# Fitting a minibinder to HPr

How does a binder cover exposed hydrophobic side chains while also satisfying the polar and positively charged groups around them? That is the problem at this site on HPr, a phosphocarrier protein from Eubacteriales, where isoleucine and leucine lie among serines, an arginine and a lysine.

Target sequence: MYRYETAVKNPTGLHARPASQMTQLCKKFSDNIALVCGTNRVNPKSIISILSAGIKQGTAVTVEVEGENEEAVCMQIVSLIENLTD

Starting design, an 80-residue minibinder: EEDEEEEEEYREELEIVKEALKELIEFVRNPRDRRIIERKVKAIAKDLEKADSPEDIEAILSRLAKLVEYVKKLRERDDD

Structure prediction before any mutation:
């Protein structure tokens, strides 16, 4: 398992379009992926799960990936989060 | 080639929304509420079929997000 903590800094958080982008990216990987926000464990391969979590600006997010390419997959997801501008 | 990449991303986004609409109906446990949600999902799906710009997709995603909040409230009521 590879784990990396980051934060959502964009004004809209993982709402609407950013949630769609995250789901599109994560669906490309066969690895097990979770976004951990406090006590919430979110499956980013489900846009409903992301939207339901209400991940807002300033939320600390730990990306957890377990799989054959877990480090590379994790860092791509982290990069998406850290490069959000809306 | 560039057009193909943009169309592929657009198509992928449409499929994500379609899958989300199906998933959302399953989140609703109460049959009466499910019927209401099904009507709302059908309206969004119809507009998705007509979507032809990034702005159309953003509007549909915004409507989806609002519907998710509504379903979340329905589930909280049922759990009480």

The binder lays helices 1 and 3 across the target's nonpolar I47, I48 and L51, while its glutamates pair with target R17 and K27. All structures and effects on binding here are computed predictions, not measurements. Each variant is made from, and compared with, the incumbent, the best design so far.

## Helix 1 and its neighbours

How does the I16Y variant bind compared with the incumbent?

Result: It is predicted to bind far more weakly. Binder I16, on helix 1, nestles among target T23, Q24, K27 and I47. With tyrosine there, no reliable complex emerges, perhaps because the ring is too large for the space. The starting design stays.

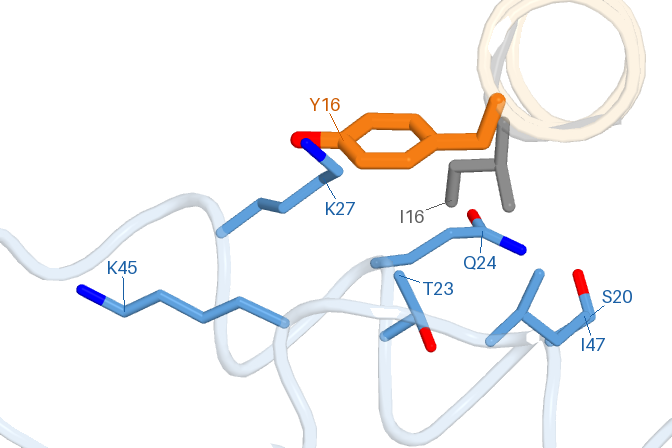
I16Y laid onto the earlier pose, with the old side chain gray, the new one orange, and target residues including T23, Q24, K27 and I47 blue. In every panel, a dashed line is a polar contact in that particular model; a bond that most other predictions lack is treated as absent in the text.

What happens to binding if we go with E13L?

Result: Predicted binding is roughly unchanged, and the mutation is not kept. Binder E13, on helix 1, forms a salt bridge with target R17 and a hydrogen bond to S20. Leucine gives up both and rests against target Q24, which may offset the loss.

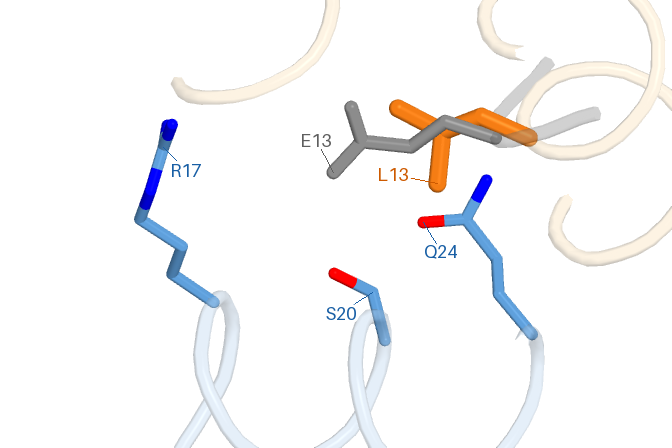
E13L beside target R17, S20 and Q24.

Is E13L/L24F/L61I likely to harm binding?

Result: Yes, the predicted harm is large. In the incumbent, binder L24 on helix 1 touches target I48, and binder L61 on helix 3 covers target A16, R17 and S20. The variant cannot be placed with confidence. Since E13L alone is tolerated, suspicion falls on the two leucine replacements, which are not separated here.

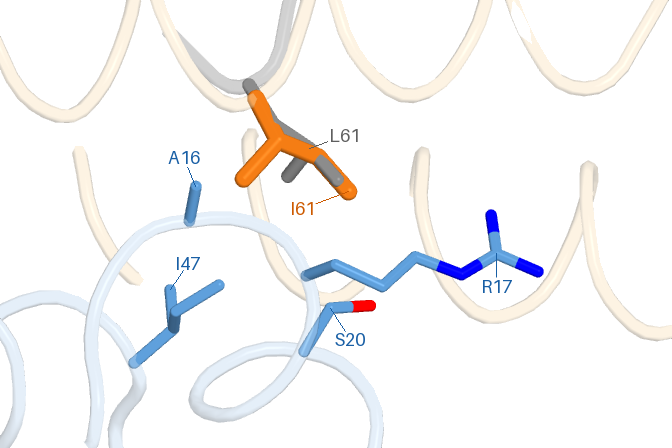
L61I with target A16, R17, S20 and I47.

Is binding lost with I16E?

Result: Yes, modelled binding declines. The glutamate makes a hydrogen bond to target T23 and a salt bridge with K27, but the isoleucine's packing is gone, as is the bond from binder E23 to target S46. Together with I16Y, this suggests that position 16 suits a nonpolar side chain of moderate size.

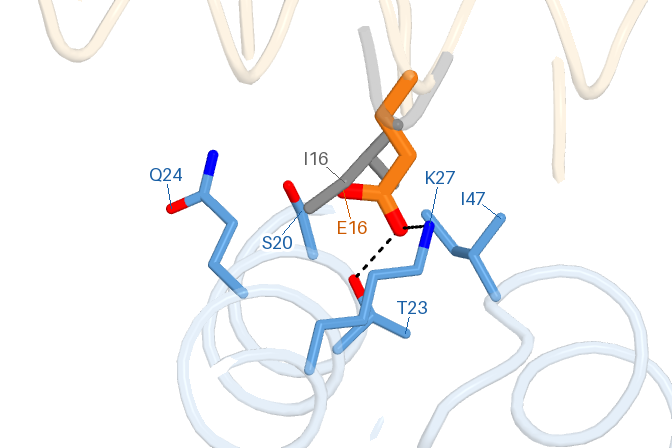
I16E among target T23, Q24, K27 and I47.

Where does A20M/F27E/A65L stand relative to the incumbent?

Result: Far behind in predicted binding, with no dependable bound structure. Binder A20 on helix 1 meets target I48, and binder A65 on helix 3 meets target L51, while F27 on helix 1 has no consistent partner. Enlarging both alanines may hold the helices off the target, though the new charge could also matter.

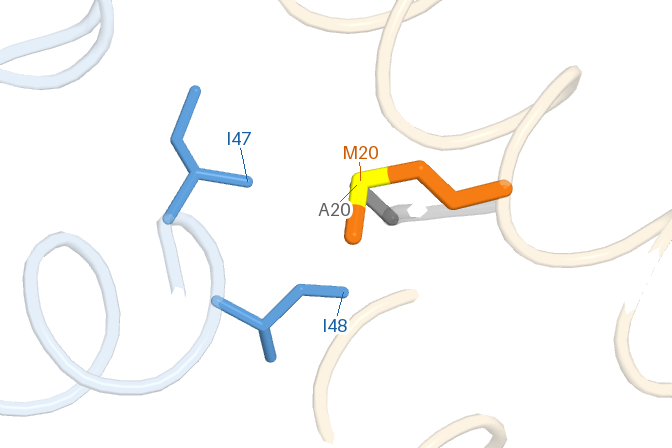
A20M next to target I47 and I48.

What happens to binding in the E9Q variant?

Result: It is expected to stay put. Position 9 on binder helix 1 only grazes target Q24 as either glutamate or glutamine, so its charge seems unimportant. The starting design remains the incumbent.

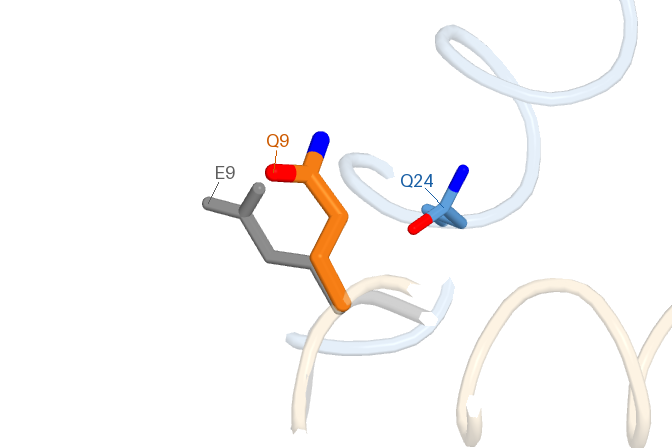
E9Q near target Q24.

## Around the rim of the site

How does E8R/A20G/K72Q bind compared with the incumbent?

Result: It is predicted to bind more tightly and becomes the incumbent. On binder helix 1, position 8 has no settled contact before or after, and G20 only brushes target I47 and I48, where alanine pressed against I48. On helix 3, Q72 keeps the lysine's hydrogen bond to the backbone of target S52 and adds packing there, while binder L64 now reaches target I48. Removing a methyl group may let the helices settle closer, but no single mutation can be credited.

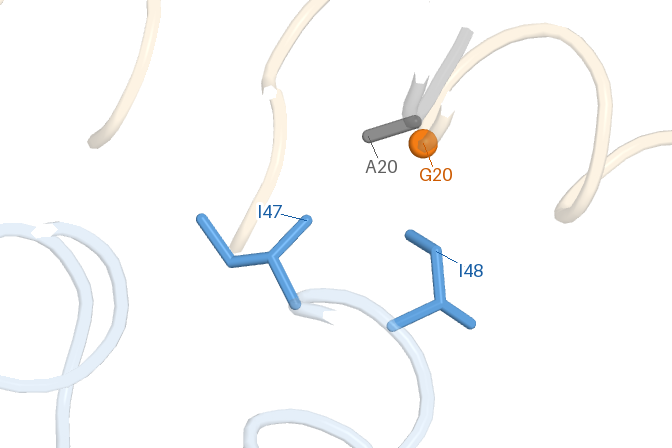
A20G facing target I47 and I48.

What happens to binding if we go with E1S?

Result: It improves in the prediction, and S1 is carried forward. This residue lies in the binder's N-terminal loop, and neither side chain holds on to the target. The contacts do not explain the gain.

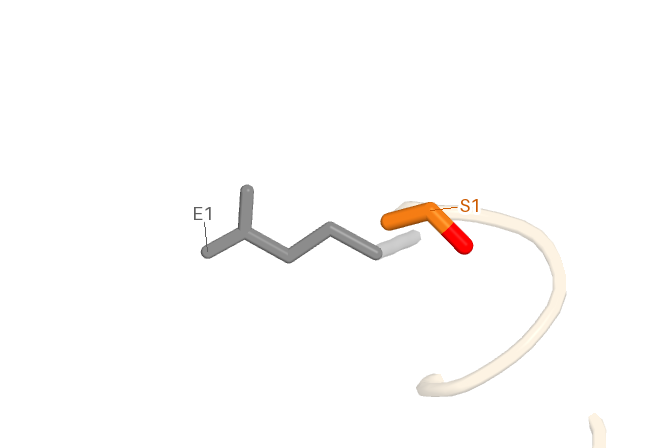
E1S, with no target residue near enough to draw.

Is E19W/P54E/I57D likely to harm binding?

Result: Yes, a large loss is predicted. Tryptophan removes the salt bridge between E19, on binder helix 1, and target K27, and finds no replacement contact. On helix 3, position 54 keeps a backbone hydrogen bond to target R17, and position 57 still skims that arginine. The missing charge pair is a plausible cause, although the two new acids could also unsettle helix 3.

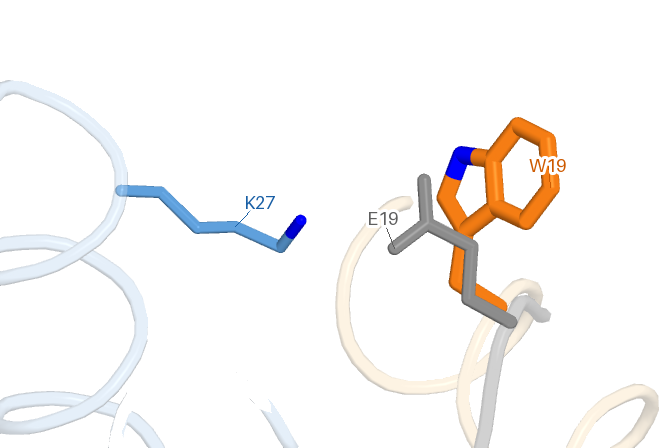
E19W beside target K27.

Is binding lost with E26G/E58D/S62E?

Result: No, a gain is predicted, and all three mutations join the incumbent. On binder helix 3, E58 has only slight contact with target R17 by this stage, whereas the shorter D58 forms a salt bridge. Binder S62 scarcely reaches target A16, but E62 hydrogen-bonds to target H15. Position 26 on helix 1 stays out of the interface. The acids appear well placed for these nitrogen-bearing side chains, though their effects are not isolated.

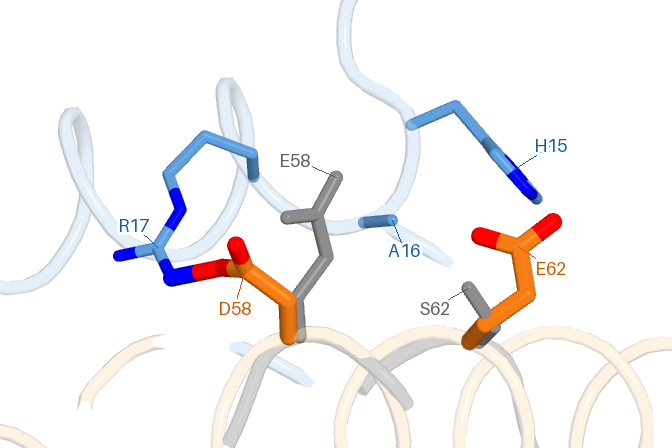
S62E and E58D with target H15, A16 and R17.

Where does S53N stand relative to the incumbent?

Result: Level with it in computed binding, so serine stays. This binder loop position makes no lasting target contact with either small polar residue.

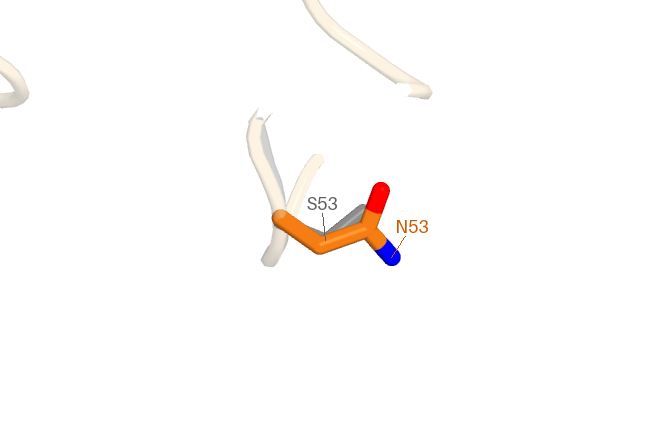
S53N, with no target residue close enough to show.

What happens to binding in the Q72N variant?

Result: It is predicted to hold steady, and Q72 remains. The shorter amide keeps the hydrogen bond to the backbone of target S52 and trades packing for a further hydrogen bond to that serine. Either amide seems to suit this edge.

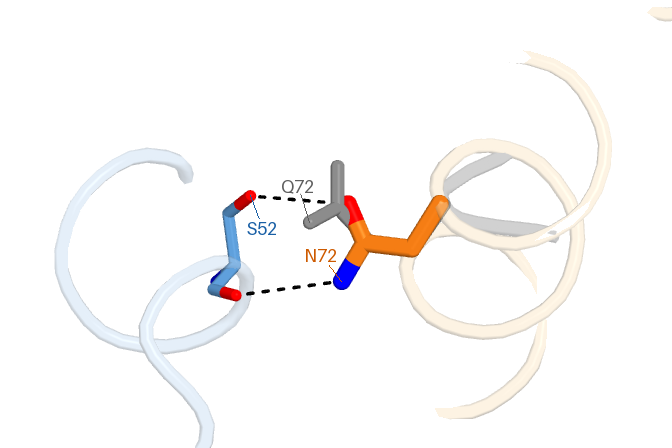
Q72N against target S52.

## Helix 3 and the central patch

How does G20M/I57W/A65V bind compared with the incumbent?

Result: It is predicted to bind much more weakly, and no trustworthy pose is found. In the incumbent, binder G20 lies lightly over target I47 and I48, I57 skims target R17, and A65 sits against target L51. All three grow, so crowding is a reasonable inference. It also fits the earlier variant that enlarges positions 20 and 65 together.

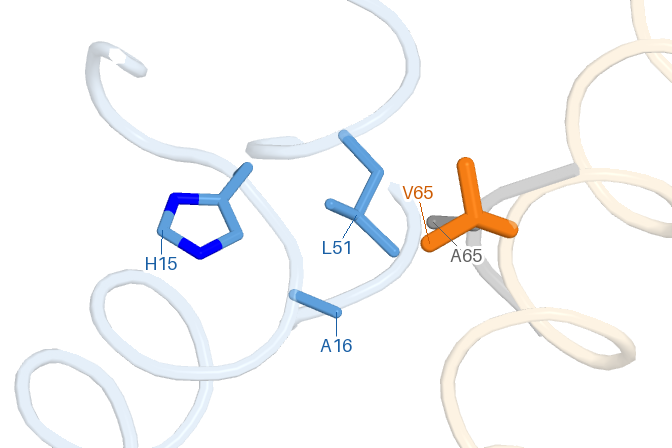
A65V with target H15, A16 and L51.

What happens to binding if we go with V68Y?

Result: Predicted binding gets far weaker. V68, on binder helix 3, fits against target L51 and S52. Tyrosine meets target I48 and S52 instead, and binder Q72 loses its packing against that serine. The ring probably cannot occupy the compact space beside target L51.

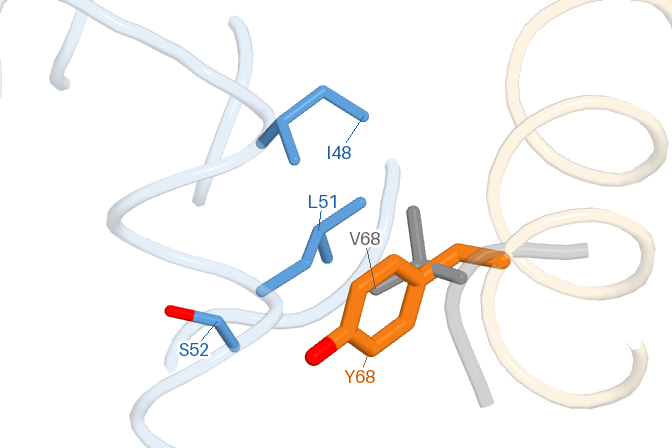
V68Y among target I48, L51 and S52.

Is E9Q/F27V/L61Y likely to harm binding?

Result: Yes, severe harm is predicted. Binder F27 now leans on target I48, a contact that valine loses. Binder Y61 keeps the leucine's partners, adds target I47 and hydrogen-bonds to target S20, but binder E13 loses its own bond to that serine. E9Q looks neutral alone, which points to position 27, position 61 or both. Extra contacts at one residue need not improve the whole interface.

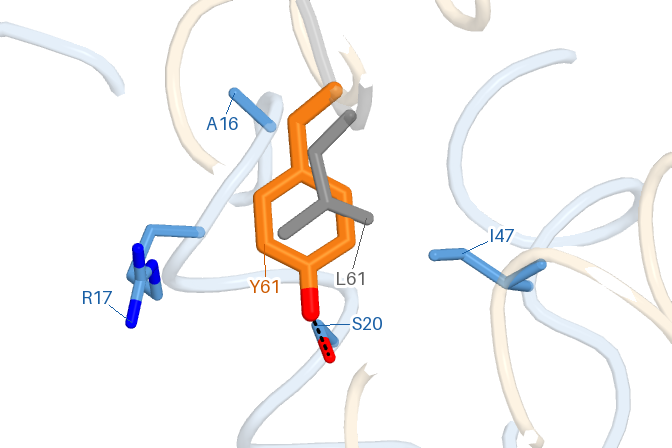
L61Y with target A16, R17, S20 and I47.

Is binding lost with G20R/E23R/L61N?

Result: Yes, computed binding falls sharply, leaving no credible bound arrangement. Binder E23, on helix 1, normally hydrogen-bonds to target S46 and lies against I48. The variant replaces that acceptor with a positive group, puts a bulky charge at position 20 opposite the target's isoleucines, and makes position 61 polar. Any of these could contribute.

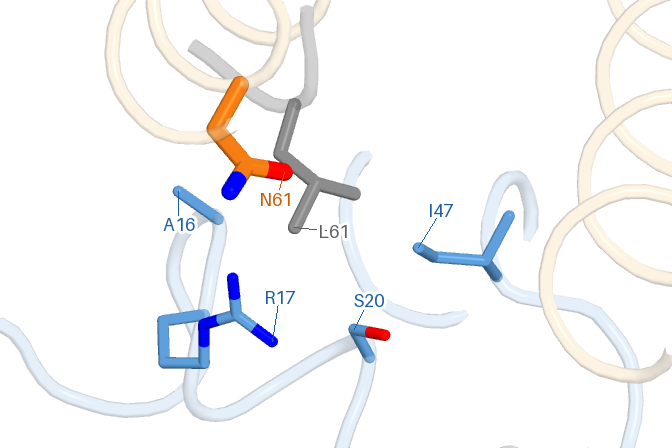
L61N laid onto the earlier pose, near target A16, R17, S20 and I47.

Where does E12R/P54N/L61N stand relative to the incumbent?

Result: Far behind in predicted binding. R12, on binder helix 1, meets target Q24 more fully than glutamate does, while N54 loses the proline's faint contact with target R17. Of the leucine's contacts, binder N61 retains only a light touch on target A16. Binder E13, F27 and E62 also lose interactions with target S20, I48 and H15, respectively. Such scattered losses suggest a shifted binder, possibly for want of L61 as an anchor.

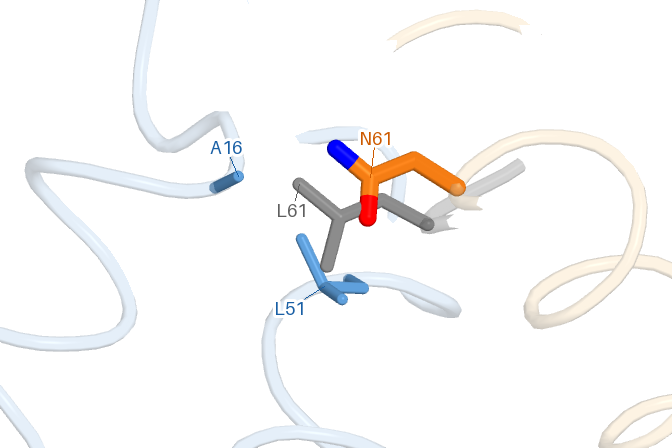
L61N with the old binder laid onto the new pose, near target A16 and L51.

What happens to binding in the F27P/L61I/Q72H variant?

Result: It is expected to drop steeply. Binder P27 loses the contact with target I48, and proline may also distort helix 1. Binder I61 keeps target A16 but loses R17 and S20, hinting that branching matters as well as hydrophobicity. Binder H72 still touches and hydrogen-bonds to target S52, though no longer to its backbone. These effects cannot be separated.

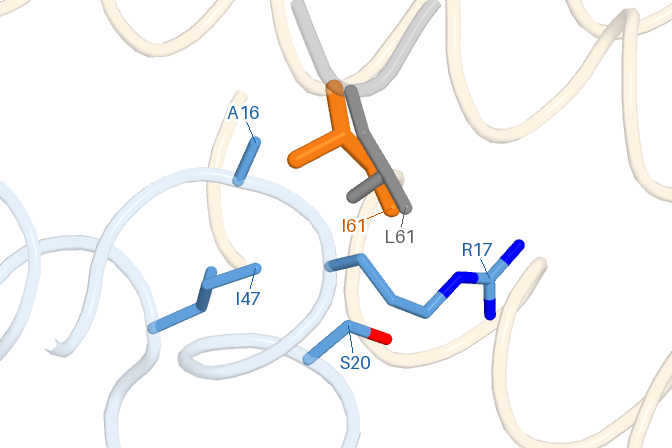
L61I beside target A16, R17, S20 and I47.

## The whole interface

The best design carries E1S/E8R/A20G/E26G/E58D/S62E/K72Q. It is predicted to bind far better than the start, with a confidently modelled interface.

Final sequence: SEDEEEEREYREELEIVKEGLKELIGFVRNPRDRRIIERKVKAIAKDLEKADSPEDIDAILERLAKLVEYVQKLRERDDD

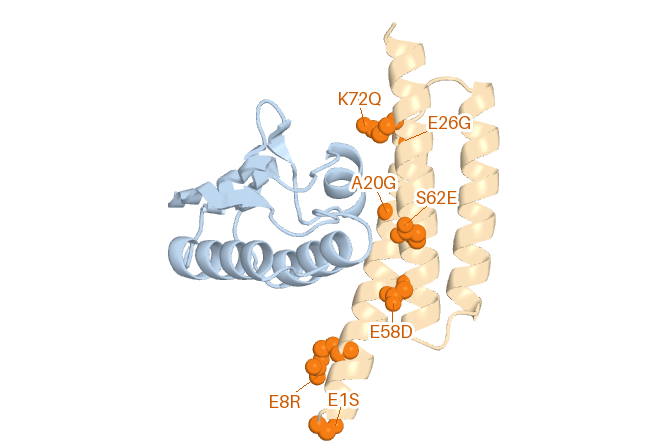
The final complex, with the target pale blue, the binder pale orange, and side chains that differ from the start as orange spheres.

What does this target want from a binder?

The predictions favor a closely fitted nonpolar centre. Binder I16 sits among target T23, Q24, K27 and I47, and binder L61 covers target A16, R17 and S20. Binder L24, F27, L64, A65 and V68 together enclose target I48 and L51. Single mutations support isoleucine at 16 and valine at 68. The case for leucine at 61, phenylalanine at 27 and small residues at 20 and 65 rests on combined mutations.

At the rim, they favor acids, with binder E19 facing target K27, E23 facing S46, D58 facing R17 and E62 facing H15. Binder E13 also pairs with target R17 but tolerates leucine, and either glutamine or asparagine at 72 serves target S52.

They argue against tyrosine at 16 or 68, glutamate at 16, added bulk at 20 and 65, and combinations that give up binder E19, F27 or L61. On this surface, a new hydrogen bond appears to be poor compensation for disturbed central packing.